A glycine lay exposed on a helix at the centre of this site, where its lack of a side chain left a shallow dip among small alanines. The target was a bacterial PPC domain-containing protein, and the binder was a helical minibinder of 93 residues. Every structure and binding outcome here was predicted, and none was measured.

Target sequence: MEHYLDAPSGTYLLVLRKGEELIEQLAGFAAAERMQGAWVDIVGGASAVTLGYYDPSAREYQWQEFTEPLEIVGARGDLAIIDGRPAWHIHGTFSRADYSVLGGHVKACTIGLTGEVLLTPRQRPLTRVYDEETGLKLLAQP

Starting binder sequence: SMTMSQVIFNGMQEFVKEFKETGDAEGAFEEQREIVLEQLQEAAEEMVENGEDEEEVEEEKKEQLNGFYAAVLQVADQYDIDMSEEIDPLMNQ

Predicted structure:
């Protein structure tokens, strides 16, 4: 992965290569920059993605893997601290060769051609805490 | 020499590369941890030689190392590998 700082805006351009995995690349970069909060916006092409749907009634994720060429129509989310550790929360939409669209919570996304990431660091930390009503870890007040 | 940020970035890139090539997350971690520790120490020594406060530099080194550990745990979890027994005792030392 290559990264470029736009010093005037304080934002990064990240360029992911074929075969690189989105979450592992974001994790390594956030660690290197000591980020405790950020936002990302992502476009590109994937060769595989693992998507989740959270069933609020069951309080469970349903996961499904898709191994095929996909357009990353858009993926976006935040970096926050959960129990003292950084974690990425990303949702995305992906187009198949027939233009049908898949979407959900992104557990994994392998880059198939190129991945282009706009990353906006947050100066103040973001934190998530467990929420009894939903069963999810939700953004807490900074 | 490399900055602490460059050490962690390169260390994570090499960890991921070795893990994917071998399928051995623990082996890749052990090897890259040794390299990261050495390179962080070299970066810290250069920062102090350049006039930075020794206590502040040592604290930054510890924070960077903990960041590396947390990132390895997150990557391993991506592949349903729980490395918390290997790594949790190393954090906050």
């Amino acid at each position: 992965m290559e990264h470029y700082l736009d010093a005037p805006s304080g934002t990064y351009l990240l360029v992911l290569r074929k075969g690189e995995e989105l979450i592992e690349q974001l994790a390594g970069f956030a660690a290197a920059e000591r980020m405790q909060g950020a936002w990302v916006d992502i476009v590109g092409g994937a060769s595989a993605v693992t998507l989740g749907y959270y069933d609020p009634s069951a309080r469970e994720y349903q996961w499904q893997e898709f191994t095929e060429p996909l357009e990353i129509v858009g993926a976006r989310g935040d970096l926050a601290i959960i129990d003292g550790r950084p974690a990425w929360h990303i949702h995305g939409t992906f187009s198949r060769a027939d233009y049908s669209v898949l979407g959900g919570h992104v557990k994994a996304c392998t880059i198939g051609l190129t991945g282009e990431v706009l990353l906006t660091p947050r100066q103040r930390p973001l934190t998530r805490v467990y929420d009894e009503e939903t069963g999810l870890k939700l953004l807490a007040q900074p | 020499s490399m900055t602490m940020s460059q050490v962690i970035f390169n260390g994570m890139q090499e960890f991921v590369k070795e893990f994917k090539e071998t399928g051995d997350a623990e082996g890749a971690f052990e090897e890259q941890r040794e390299i990261v520790l050495e390179q962080l120490q070299e970066a810290a020594e250069e920062m102090v030689e350049n006039g930075e406060d020794e206590e502040e530099v040592e604290e930054e080194k510890k924070e960077q190392l903990n960041g590396f550990y947390a990132a390895v745990l997150q990557v391993a979890d991506q592949y349903d590998i729980d490395m918390s027994e290997e790594i949790d005792p190393l954090m906050n030392q």

The glycine was the target's G28, flanked by A27, F29, A31 and A32. Target residues E21, E24 and E33 supplied negative charge, and R34, R85 and K107 positive charge. The binder met this surface mainly with helices 1 and 3. Every change below was made in the binder.

Trial 1 combined V16Y, K20Y and E60R. In helix 1, V16 had rested against target E24 and K20 had formed a salt bridge with it, while E60 in helix 3 had paired with target R34. The set was predicted to be neutral and was not kept. Y16 reached target E21 as well as E24, Y20 found no lasting partner, and R60 put a positive charge beside R34. Either those salt bridges mattered little or new contacts offset their loss.

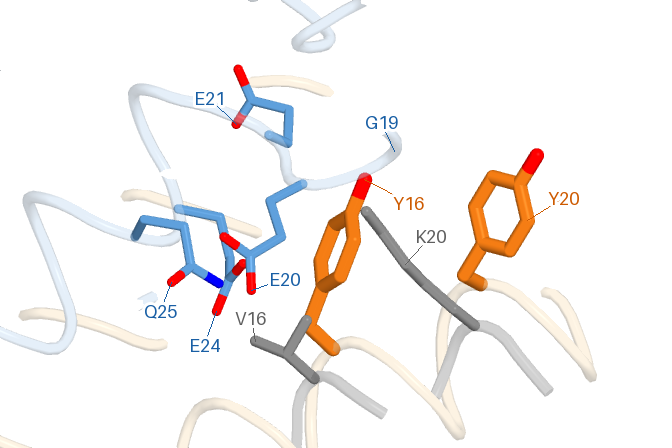
V16Y and K20Y near target E21, E24 and Q25, with old side chains in gray, new ones in orange and target residues in blue. The close-ups each come from a single predicted structure, whose polar contacts are dashed; the text follows the consensus of the predictions, so the two can differ.

Trial 2 made M12H, Q13M and E30K. In helix 1, M12 had covered target G28 and Q13 had hydrogen-bonded to target Q25; E30 in helix 2 had no regular partner. These changes were predicted to strengthen binding, and all were carried forward. H12 still covered G28 and added hydrogen bonds to the target backbone at E24 and G28. M13 lay against Q25, and K30 remained free. Histidine plausibly suited the backbone exposed around a glycine, though its contribution was not isolated.

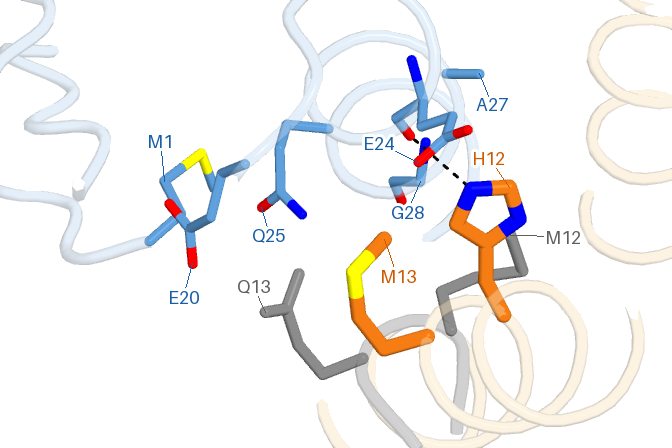
M12H and Q13M beside target E24, Q25, A27 and G28.

Trial 3 tested F9A alone. The ring of F9, in helix 1, had nestled against target M1, G28 and F29. The variant was predicted to bind far more weakly than the best design so far. A9 only grazed target A32, and the binder's M13 lost touch with target Q25. A methyl group evidently could not fill the hydrophobic space that the ring had occupied.

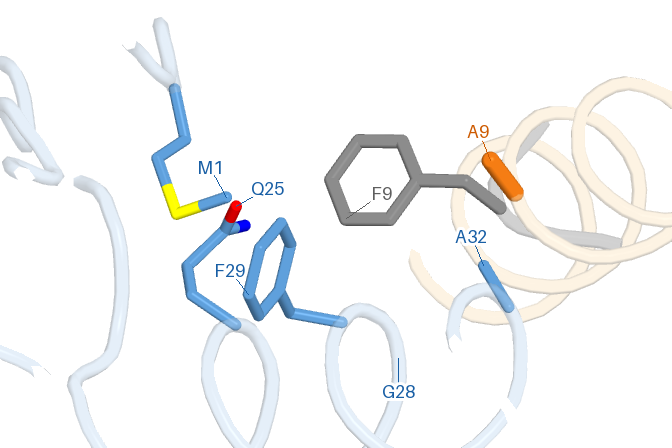
F9A beside target M1, G28, F29 and A32.

Trial 4 introduced E60Y, E63D and Q74K in helix 3. Both glutamates had formed salt bridges with target R34, and Q74 had brushed target I23, A27 and P86 through W88. Binding was predicted to weaken sharply. Y60 leaned on R34, D63 kept its salt bridge, and K74 skimmed only I23 and A27. A charged lysine may have suited that largely nonpolar patch poorly, but the three effects could not be separated.

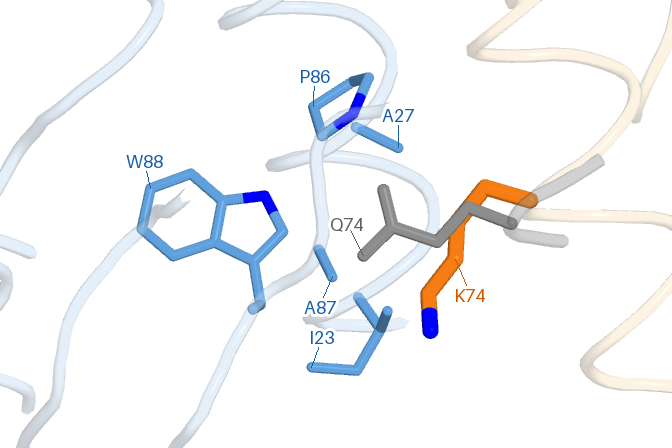
Q74K near target I23, A27, P86, A87 and W88.

Trial 5 brought together F9Y, K20R and Q64E. F9 had sat against target M1, G28 and F29, and K20 had paired with target E24. Q64, in helix 3, had touched target R34 and hydrogen-bonded to the backbone of A32. The combination was predicted to be strongly deleterious. R20 kept its salt bridge and E64 gained one with R34. Y9 hydrogen-bonded to target Q25 and touched G28 and A32, but left M1 and F29, suggesting that the hydroxyl drew the ring out of its hydrophobic seat.

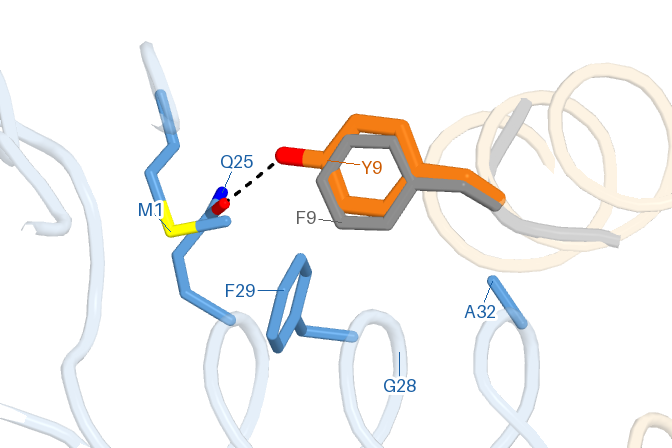
F9Y among target M1, Q25, G28, F29 and A32.

Trial 6 comprised E18I, L73I, S84T and N92G. Only L73, in helix 3, had consistently touched the target, at R85. This design was predicted to bind more tightly and became the best design so far. I73 stayed against R85, T84 in helix 4 just reached it, and I18 and G92 stayed clear. The binder's unchanged Q74 now settled against target I23 and W88. A subtle reseating of helix 3 was possible, but the contacts did not single out a cause.

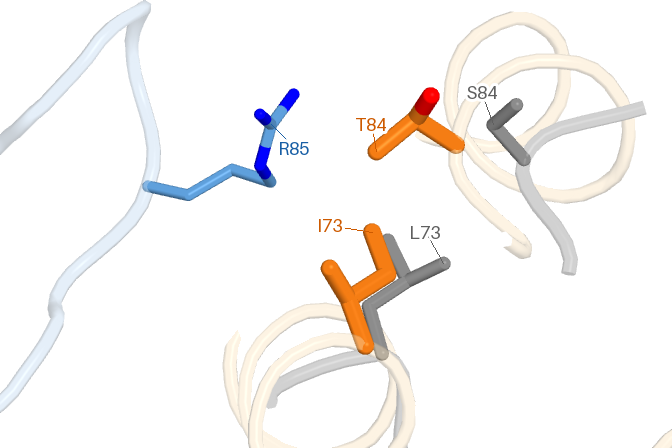
L73I and S84T beside target R85.

Trial 7 changed helix 3 with E60N, G67A, F68Y and A71V. E60 had lain along target R34, G67 and F68 had grazed target A31, and A71 had rested on target A27. The set was predicted to weaken binding. N60 hydrogen-bonded to R34, A67 still skimmed A31, Y68 lost contact, and V71 touched both A27 and A31. The binder's H12 came away from A27, so extra bulk may have nudged the facing helices apart.

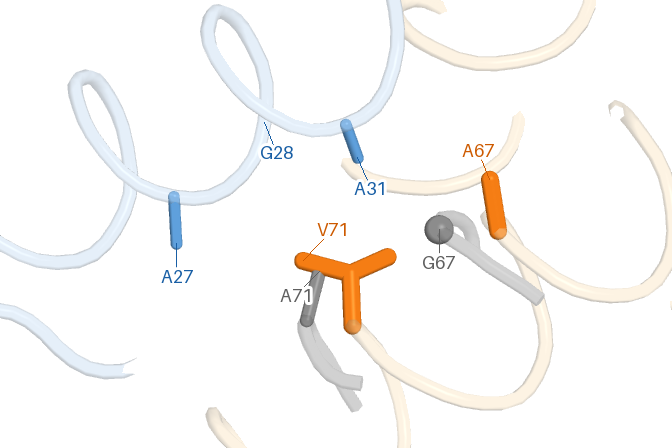
A71V and G67A facing target A27, G28 and A31.

Trial 8 applied F9M, A71D and Q74S. F9 had contacted target M1, G28 and F29, and A71 had met A27. Q74 had lain against target I23, A87 and W88, with a hydrogen bond to the W88 backbone. The changes were predicted to weaken binding severely. No reliable bound arrangement emerged, so new contacts could not be read. Losing the ring, placing a charge against an alanine and shortening the glutamine were all plausible costs.

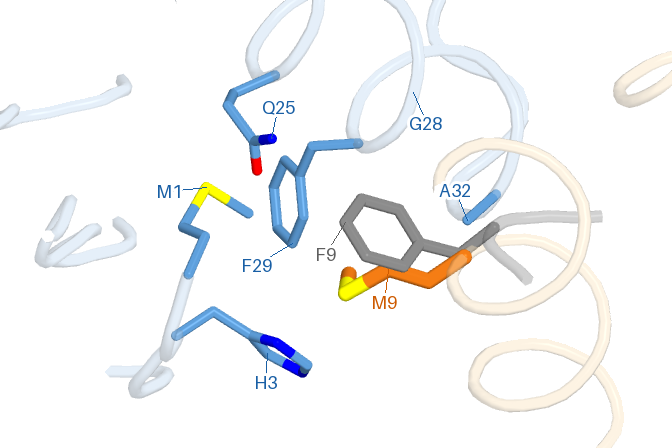
F9M near target M1, G28, F29 and A32.

Trial 9 tried I8V, F9W and A71M. I8, in helix 1, had covered target A31 and A32, next to F9 on M1, G28 and F29, while A71 had faced A27. Much weaker binding was predicted. V8 and W9 kept the old partners, and M71 added A31. However, the binder's H12 lost A27 and its hydrogen bond to G28, and M13 lost Q25. The larger side chains may have propped helix 1 away from the target.

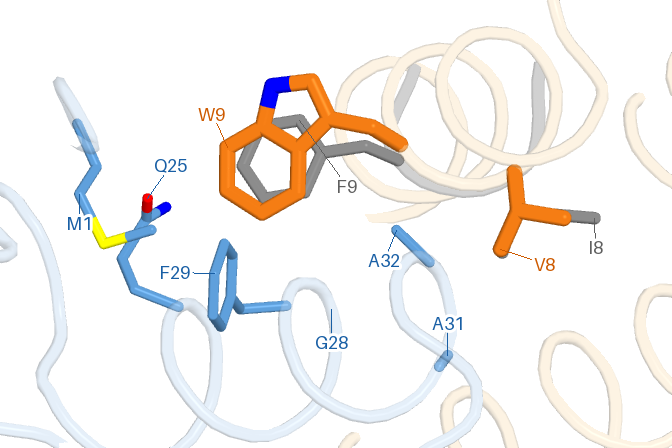
F9W and I8V against target M1, G28, F29, A31 and A32.

Trial 10 combined V16Q, E63K, A70V and Y79L. V16 had touched target E24 and Y79 had hydrogen-bonded to it; E63 had paired with target R34, and A70 had met target R85. The result was predicted to be highly deleterious, and the binder could not be placed with confidence. Repulsion between K63 and R34 or crowding by V70 might have contributed, but neither could be checked.

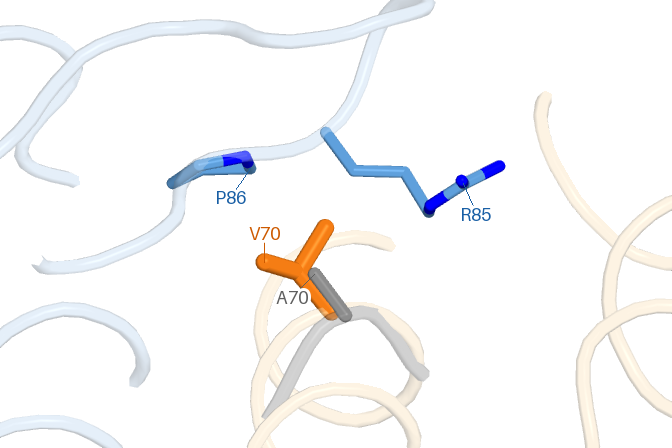
A70V near target R85 and P86, with the variant overlaid on the earlier design's pose.

Trial 11 made F9T, M13S, V16N and D88E. The helix 1 residues F9, M13 and V16 had lain against the target's M1 and F29 patch, Q25 and E24, respectively. D88 in helix 4 had paired with target R85. This variant was predicted to bind far more weakly. N16 and E88 kept their partners, but S13 lost its own and T9 merely brushed target A32. As with F9A, the missing ring probably accounted for much of the loss.

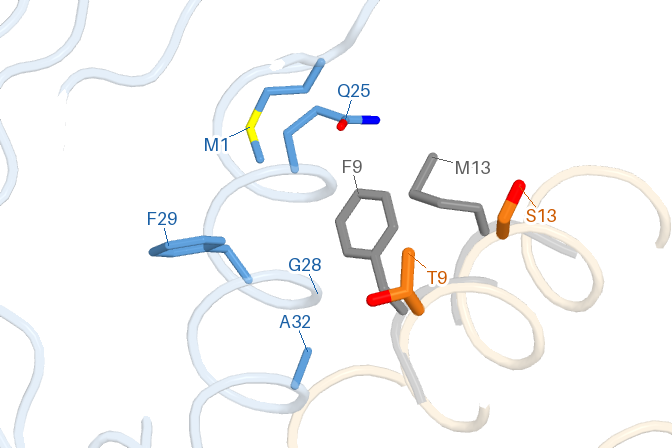
F9T and M13S near target M1, Q25, G28, F29 and A32.

Trial 12 introduced K20E, G67A, A71V and D77E. K20 had paired with target E24 and A71 had sat on A27, while G67 and D77 had lightly touched target A31 and K107. Binding was predicted to weaken greatly, and no dependable complex was obtained. G67A and A71V had also appeared in the milder setback of trial 7. Putting E20 near the like-charged E24 may have added a further cost.

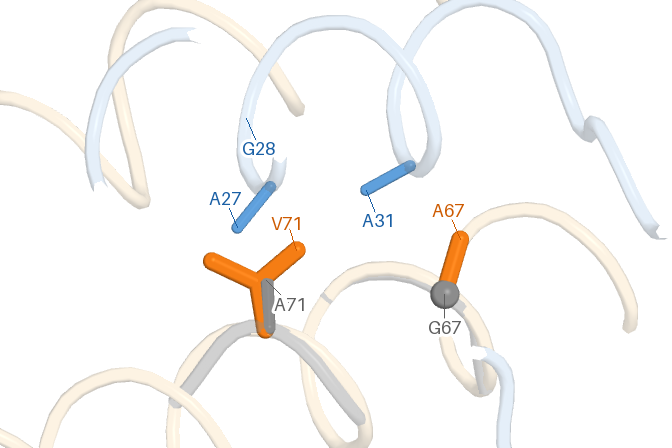
A71V and G67A opposite target A27, G28 and A31, with the variant superimposed on the earlier design's pose.

Trial 13 tested I8V, A70F, D77N and Q78E. I8 had covered target A31 and A32, A70 had met R85, and D77 had grazed K107. Q78, late in helix 3, had touched target I23 and hydrogen-bonded to E21 and the K107 backbone. The set was predicted to be strongly deleterious. V8 kept its partners, F70 spread across target R85 and P86, and N77 lost contact. E78 gave up those hydrogen bonds and sat close to target E21 and E24, making charge repulsion a likely contributor.

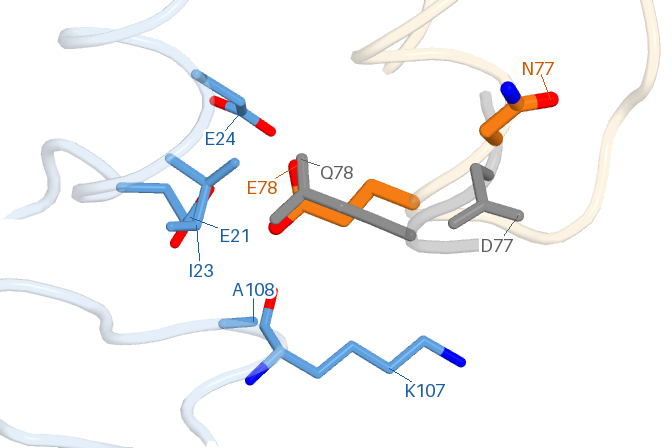
Q78E and D77N near target E21, I23, E24 and K107.

Trial 14 comprised H12R, A71I and M91Q. H12 had covered target A27 and G28 while hydrogen-bonding to the backbone at E24 and G28. A71 had touched A27, and M91, in the binder's tail, had leaned on target R85. A large weakening was predicted, with no trustworthy binding mode. Arginine and isoleucine may have been hard to fit so close to the target helix.

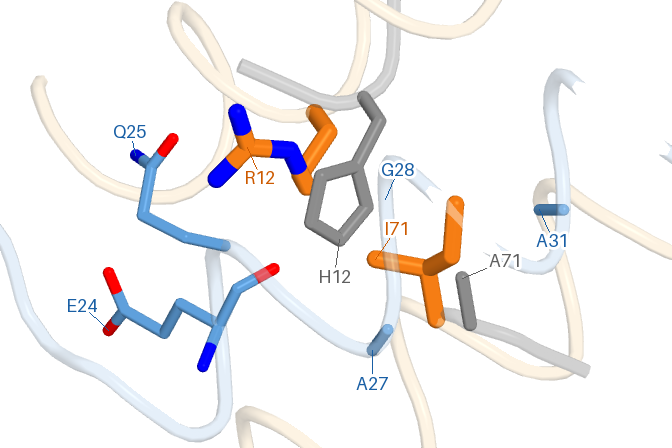
H12R and A71I beside target E24, A27, G28 and A31.

Trial 15 made the single change Q64L. The glutamine had lain against target R34 and hydrogen-bonded to the backbone of A32. Leucine was predicted to be beneficial, and it was carried forward. L64 fitted against both A32 and R34. Nonpolar contact with the alanine and the arginine's carbon chain apparently outweighed the lost hydrogen bond. The binder's S5 and Y79 also lost hydrogen bonds, to target E33 and E24, suggesting that these were dispensable.

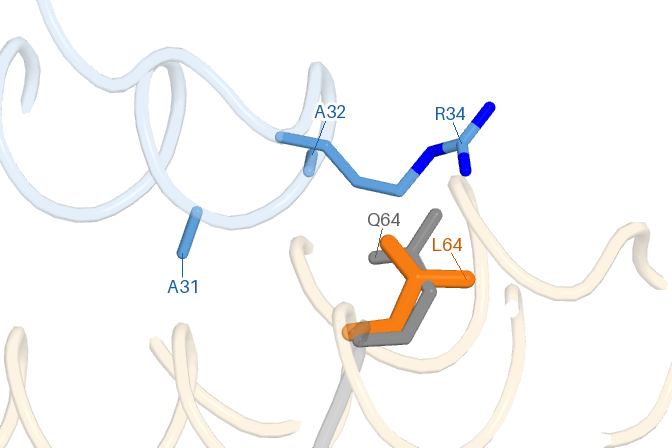
Q64L beside target A31, A32 and R34.

Trial 16 applied E60L, F68M and A71R. E60 had rested along target R34, F68 had skimmed A31, and A71 had abutted A27. The design was predicted to bind much more weakly, and its position on the target was left uncertain. A long, charged arginine probably had too little room opposite A27, consistent with every other enlargement of A71, although none had been tested alone.

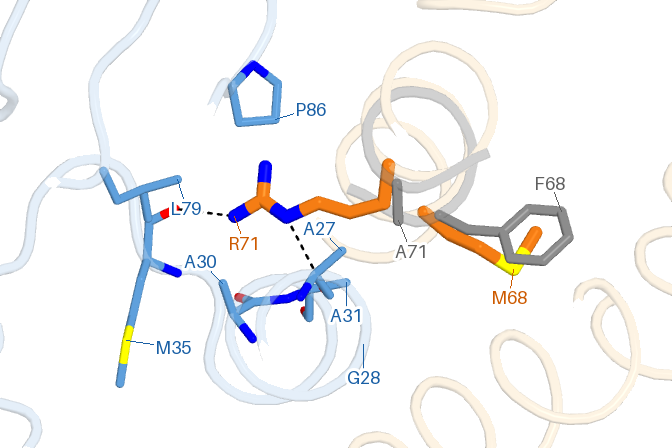
A71R and F68M near target A27, G28, A31 and M35.

Trial 17 tested E63S, at a helix 3 glutamate that had formed a salt bridge with target R34. Predicted binding was essentially unchanged, and the change was not kept. S63 hydrogen-bonded to R34, and the binder's H12 regained contact with target A27. A neutral polar partner seemed sufficient here, perhaps because water weakens exposed ion pairs.

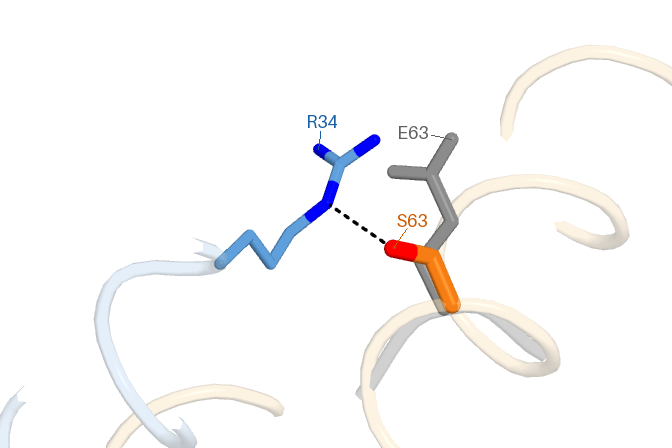
E63S beside target R34.

The best design overall came from trial 15 and carried M12H, Q13M, E18I, E30K, Q64L, L73I, S84T and N92G. It was predicted to bind far more tightly than the starting design, with a confidently modelled interface.

Final binder sequence: SMTMSQVIFNGHMEFVKIFKETGDAEGAFKEQREIVLEQLQEAAEEMVENGEDEEEVEEEKKELLNGFYAAVIQVADQYDIDMTEEIDPLMGQ

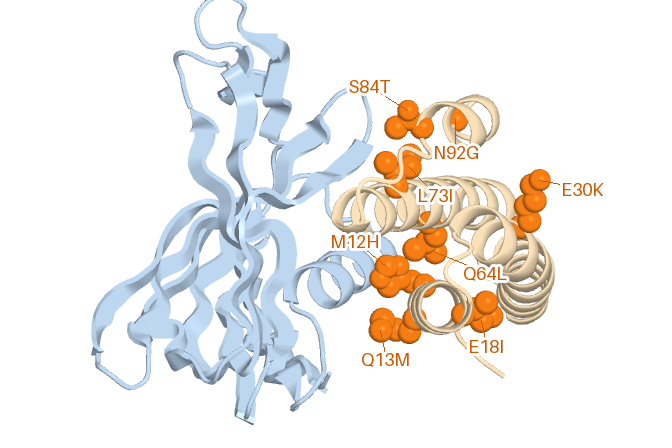
The final complex, with the target in pale blue, the binder in pale orange and side chains that differ from the start as orange spheres.

The predictions favored a close, largely nonpolar fit around the target's G28 helix. The clearest evidence, from single changes, supported phenylalanine at binder position 9, against target M1, G28 and F29, and leucine at 64, against target A32 and R34. No design with a smaller, larger or more polar residue at 9 held up. Grouped changes pointed less firmly to histidine at 12 for the target's exposed backbone and a small alanine at 71 opposite target A27. They also supported neutral glutamines at 74 and 78, which touched target I23 and hydrogen-bonded to the backbone at W88 and K107.

Toward the edges, the favored design covered target R85 with binder A70, I73 and M91 and paired it with D88, while individual salt bridges from binder positions 20, 60 and 63 appeared more negotiable. The predictions argued against losing the phenyl ring, crowding target A27 and A31, or placing acidic side chains beside target E21 and E24.